The target was an OsmC family protein from Actinomycetes.

Target sequence: MRADFTGAHLLHLAAAGCVLNDLYREAGPLGITLDGVRVTARGGFDEGWASTGIVYSVELDTAASAQEQQALVERVDEVAEIPRALRVGTRVERR

Starting antibody Fv, with heavy (HC) and light (LC) chains each numbered sequentially: VH: EVQLVESGGGLVQPGGSLRLSCAASGFIFSDFRMHWVRQATGKGLEWVSGILNPSNIEYPDSVKGRFTISRENAKNSLYLQMNSLRAGDTAVYYCARPLQEYNGTEVIKPVWGQGTTVTVSS VL: DIQMTQSPSTLSASVGDRVTITCRASQSVISLLAWYQQKPGKAPKLLIYKASSLLSGVPSRFSGSGSGTEFTLTISSLQPDDFATYYCKQVYTGYTFGQGTKVEIK

Every structure and every effect on binding here was predicted by computer, not measured.

## Mutant 1

We began with HC Y102W+N103K and LC V91H. Y102 lay along target R42, G43 and G44, N103 touched target H9 and hydrogen-bonded to H12, and V91 rested against target E47.

The modelled interface deteriorated sharply, so the starting design remained our reference, the best so far. Tryptophan covered the same strand and histidine bonded to the E47 backbone, but lysine lost H12, and HC E106 lost its salt bridge to target R42. Lysine may have suited the target's histidines poorly, though no change was isolated.

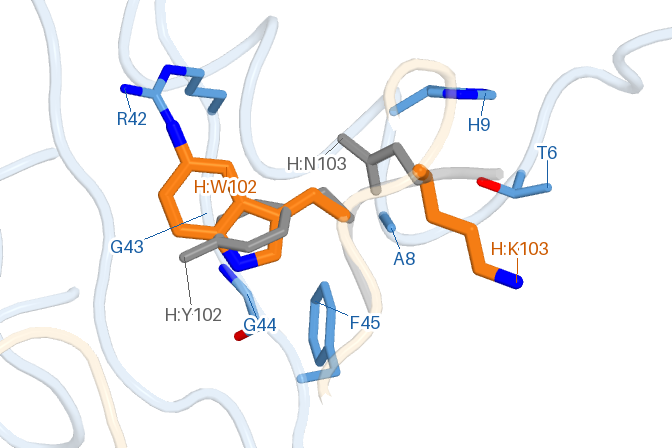
HC Y102W+N103K near target H9 and R42 to F45, with old side chains gray, new ones orange and target residues blue. Throughout, dashed lines are the polar contacts of just the one model drawn; only those that persist from model to model count as bonds in the text.

## Mutant 2

LC L32G removed a CDR-L1 side chain that leaned on target G48 and W49.

The modelled interface held about level, and the reference stayed. Glycine only grazed W49, and LC I30 lost contact with it, while the HC N103 backbone gained a bond to target T6. Apparently this packing was dispensable.

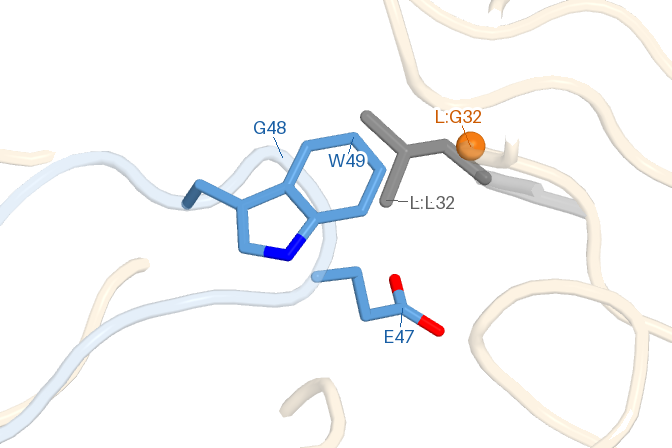
LC L32G beside target G48 and W49.

## Mutant 3

Next came HC L52Y+N103A with LC L32E. L52, in CDR-H2, touched target T52, N103 met target H9 and H12, and L32 covered target G48 and W49.

A large deterioration of the modelled interface followed. The antibody could not be placed reliably, leaving no contacts to read. Alanine could not have kept a side-chain hydrogen bond to H12, but that was only one possible cause.

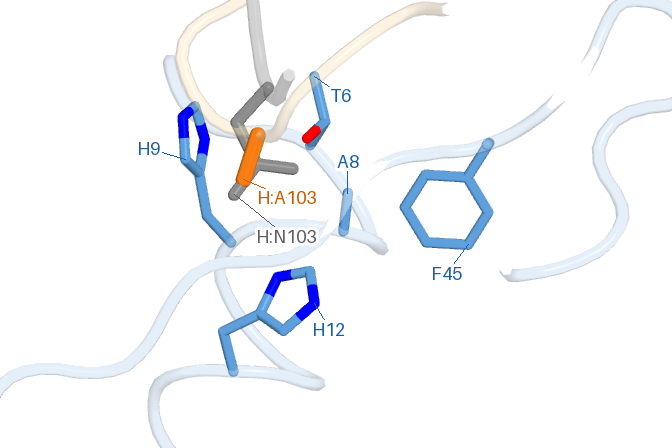
HC N103A near target H9 and H12.

## Mutant 4

HC L52P+N103S with LC L32D revisited those positions, which faced target T52, the histidines and the W49 loop, respectively.

Again the modelled interface deteriorated badly, with no trustworthy arrangement of the complex. Proline might have distorted CDR-H2, or an acid might have been unwelcome beside W49.

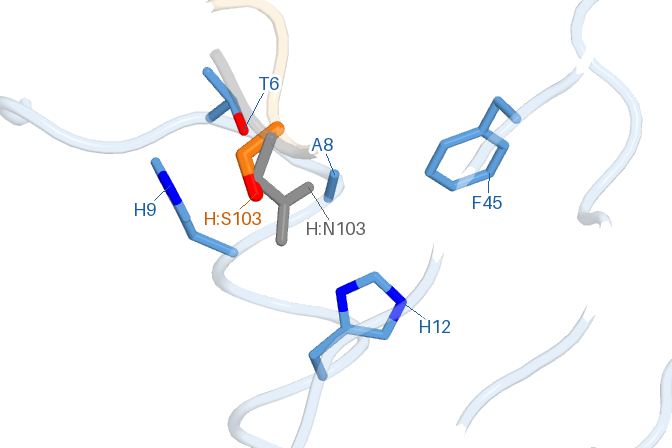
HC N103S near target A8, H9 and H12.

## Mutant 5

This mutant combined HC Q100Y+N103Y with LC K89N. Q100 touched target G44 and hydrogen-bonded to T52, N103 engaged the target histidines, and K89 formed a salt bridge with target E47.

The modelled interface deteriorated greatly, and the binding geometry became uncertain. Losing a positive charge beside E47 and crowding CDR-H3 with rings were both plausible causes.

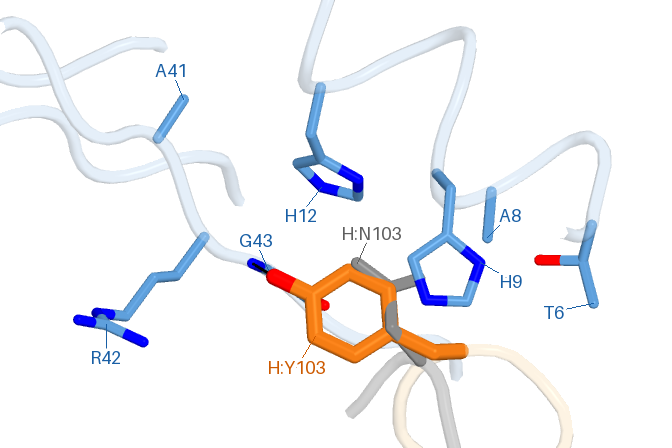
HC N103Y among target H9, H12 and R42.

## Mutant 6

HC Q100Y was then paired with LC L32Y+V91K. Q100 sat against target G44 and T52, L32 against G48 and W49, and V91 against E47.

Here too the modelled interface deteriorated steeply, and no dependable complex emerged. Each new side chain was larger, so crowding may have outweighed any attraction between lysine and E47.

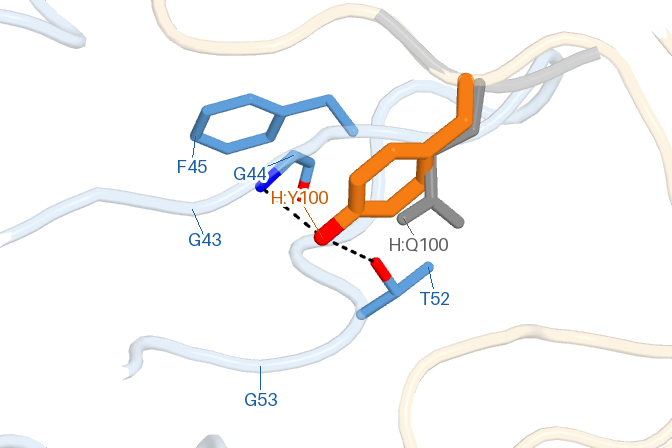
HC Q100Y near target G44, F45 and T52.

## Mutant 7

HC L52Y+E101L+Y102L replaced the leucine on target T52, the glutamate whose backbone bonded to that of target F45, and the tyrosine over target R42 to G44.

The modelled interface deteriorated severely, leaving the antibody's placement unresolved. Perhaps the glycine-rich strand needed a flat ring over it, or tyrosine was too bulky at HC 52.

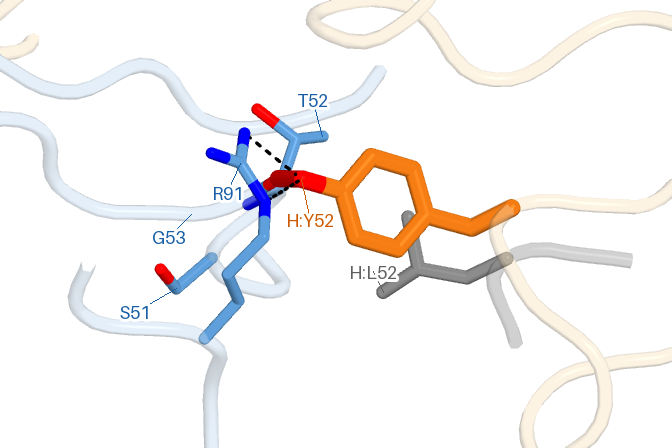
HC L52Y near target S51, T52 and R91.

## Mutant 8

HC Q100F stood alone, replacing the glutamine that touched target G44 and hydrogen-bonded to T52.

The modelled interface deteriorated. Phenylalanine contacted target G44, F45 and T52, and new backbone bonds formed nearby, but the T52 hydrogen bond vanished and HC Y102 slipped off G44. The polar amide was probably worth more than the added packing.

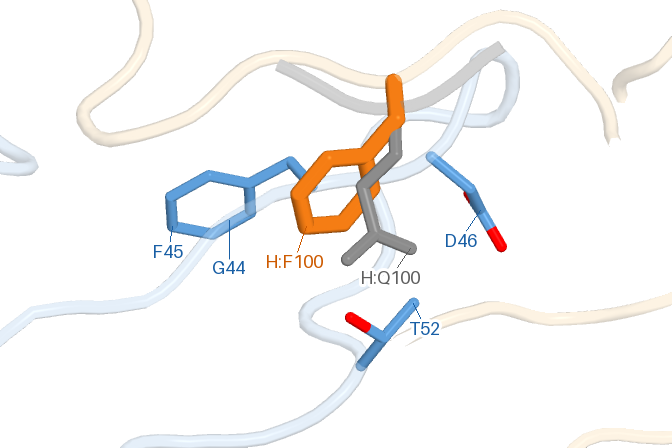
HC Q100F beside target G44, F45 and T52.

## Mutant 9

HC L99K changed a CDR-H3 leucine that lay against target E47.

The modelled interface improved, and this mutant became the reference. Lysine still lay against E47, with no salt bridge evident. Most likely its carbon chain preserved the contact while its charge complemented the acidic loop.

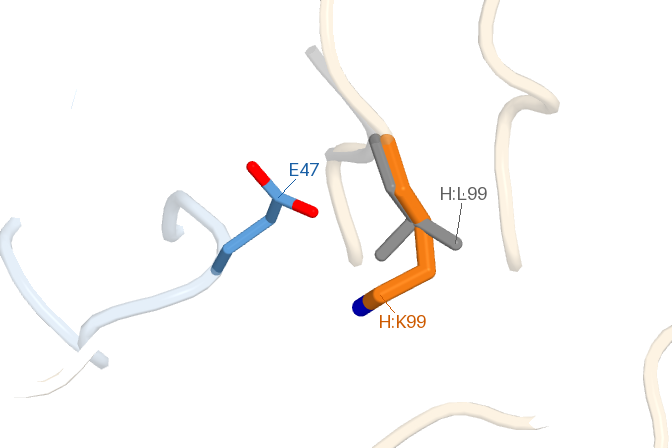
HC L99K next to target E47.

## Mutant 10

Onto that reference went HC T105D and LC V91A+Y95R. T105 had no lasting target contact, V91 touched target E47, and Y95 by now only brushed it.

The modelled interface improved again, and all three changes were carried forward. The new CDR-L3 arginine formed salt bridges with target D46 and E47, alanine still touched E47, and HC H35 gained a hydrogen bond to it. D105 found no stable partner. Charge pairing by arginine was the likeliest explanation, although it was not tested alone.

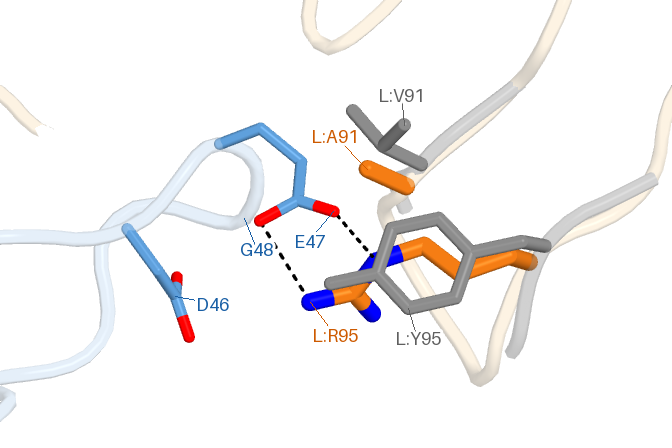
LC V91A+Y95R beside target D46, E47 and G48.

## Mutant 11

HC N103D altered an asparagine that, in the current reference, no longer held the target consistently.

The modelled interface was essentially unchanged, and the change was not kept. Aspartate touched target A8 and H9 and hydrogen-bonded to H12. The contacts did not explain why this brought no gain.

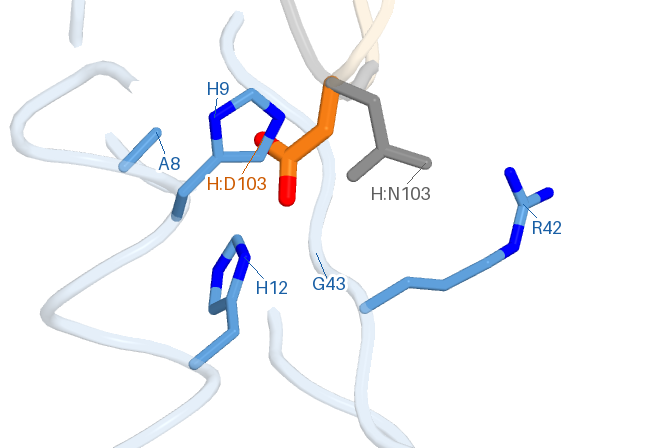
HC N103D near target A8, H9 and H12.

## Mutant 12

HC D31S replaced a CDR-H1 aspartate that formed salt bridges with target R91 and R95 and bonded through its backbone to target T52.

With this single change, the modelled interface deteriorated sharply. Serine kept the backbone bond and hydrogen-bonded to target R95, but the salt bridges disappeared, as did HC I28's contact with that arginine. A neutral hydrogen bond, it seemed, could not stand in for the charge.

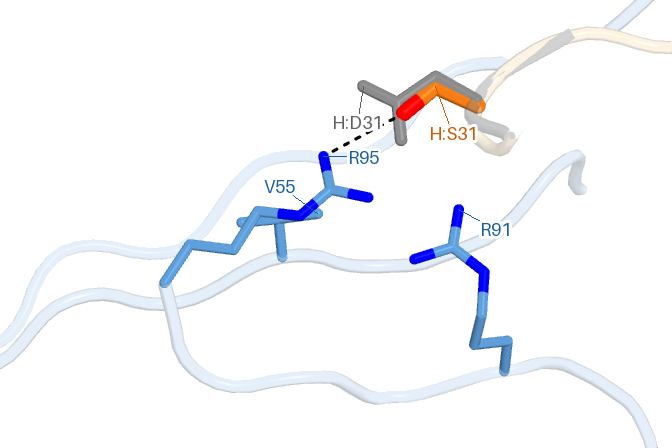
HC D31S near target R91 and R95.

## Mutant 13

HC L52I+Y102F came with LC L32I. The old residues touched target T52, the R42 to G44 strand, and G48 and W49, respectively.

Little changed in the modelled interface's standing, so the reference remained. I52 and F102 kept their partners and I32 kept W49, while some surrounding contacts shifted. This suggested that the ring at HC 102 mattered more than its hydroxyl.

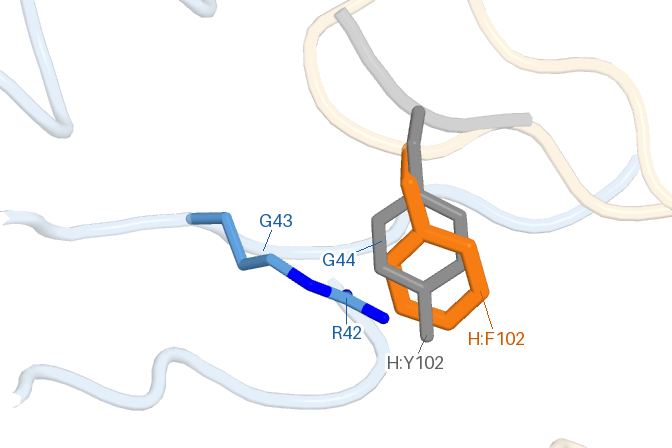
HC Y102F over target R42, G43 and G44.

## Mutant 14

Then came HC S30I+E101M+N103D. S30 only skimmed target R91 and R95, E101 bonded backbone to backbone with target F45, and N103 had no persistent contact.

The modelled interface improved, making this the new reference. Isoleucine settled against R91, methionine kept the F45 bond, and aspartate engaged target H9 and H12. LC Y36 replaced HC H35 in bonding to target E47, while HC D31 lost its T52 bond and sat near the like-charged target E93. Since N103D alone had been neutral, the gain probably involved S30I, E101M or the combination.

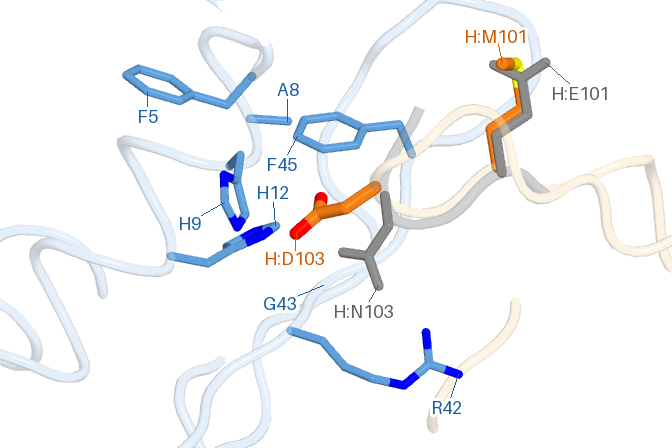
HC E101M+N103D near target H9, H12 and F45.

## Mutant 15

HC D31P+Y102F was joined by LC R95T. D31 paired with target R91 and R95, Y102 covered target R42 to G44, and the antibody's own R95 paired with target D46 and E47.

The modelled interface deteriorated heavily. Phenylalanine held the strand, but proline made only a backbone bond to target T52, and threonine lost hold of the target. Because Y102F had been tolerated earlier, the missing salt bridges were the likely cause.

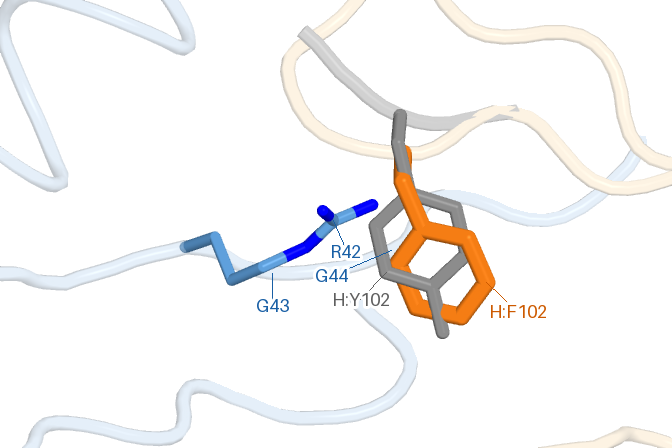
HC Y102F alongside target R42 to G44.

## Mutant 16

LC I30Q put a polar side chain where isoleucine rested on target W49.

The modelled interface neither clearly improved nor deteriorated, and the reference stood. Glutamine made no sustained contact, again suggesting that CDR-L1 packing on W49 contributed little.

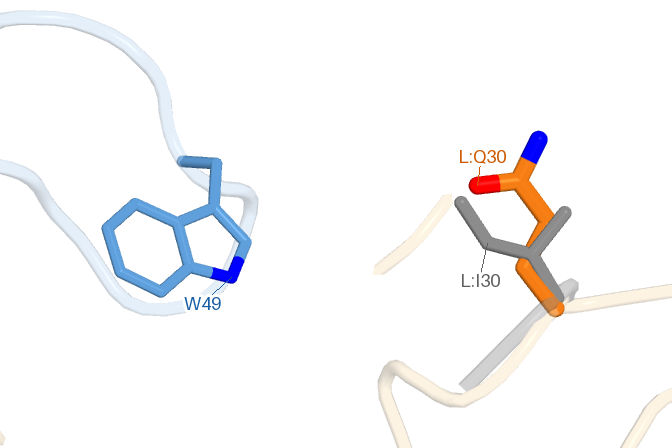
LC I30Q beside target W49.

## What the predictions favored

The best design was mutant 14, carrying HC S30I+L99K+E101M+N103D+T105D and LC V91A+Y95R. Its modelled interface was greatly improved over the start and was predicted with confidence.

Final sequence: VH: EVQLVESGGGLVQPGGSLRLSCAASGFIFIDFRMHWVRQATGKGLEWVSGILNPSNIEYPDSVKGRFTISRENAKNSLYLQMNSLRAGDTAVYYCARPKQMYDGDEVIKPVWGQGTTVTVSS VL: DIQMTQSPSTLSASVGDRVTITCRASQSVISLLAWYQQKPGKAPKLLIYKASSLLSGVPSRFSGSGSGTEFTLTISSLQPDDFATYYCKQAYTGRTFGQGTKVEIK

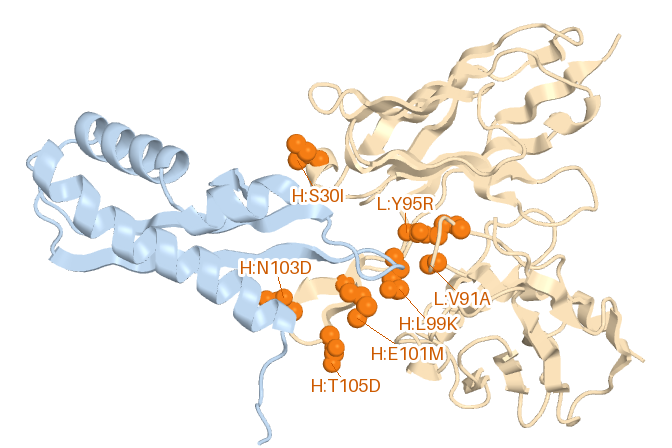
The final complex, with the target pale blue, the antibody pale orange and side chains that differ from the start as orange spheres.

Above all, the predictions favored matched charges. Target R91 and R95 called for an acid at HC 31, with isoleucines at HC 28 and 30 alongside. Target D46 and E47 suited basic partners: HC R33, LC K89 and LC R95 supplied the salt bridges, and lysine at HC 99 also helped.

In CDR-H3, the best models kept a hydrogen-bonding glutamine at HC 100 for target T52, a backbone bond from HC 101 to target F45, tyrosine or phenylalanine at HC 102 over the glycine-rich strand, and aspartate or asparagine at HC 103 near target H12. LC 30 and 32 tolerated losing their packing on target W49.

The predictions argued against neutralizing HC 31 or putting an aromatic ring at HC 100. Less certainly, because those changes came in groups, they disfavored bulky residues at HC 52 or 103 and removing positive charge from around target E47.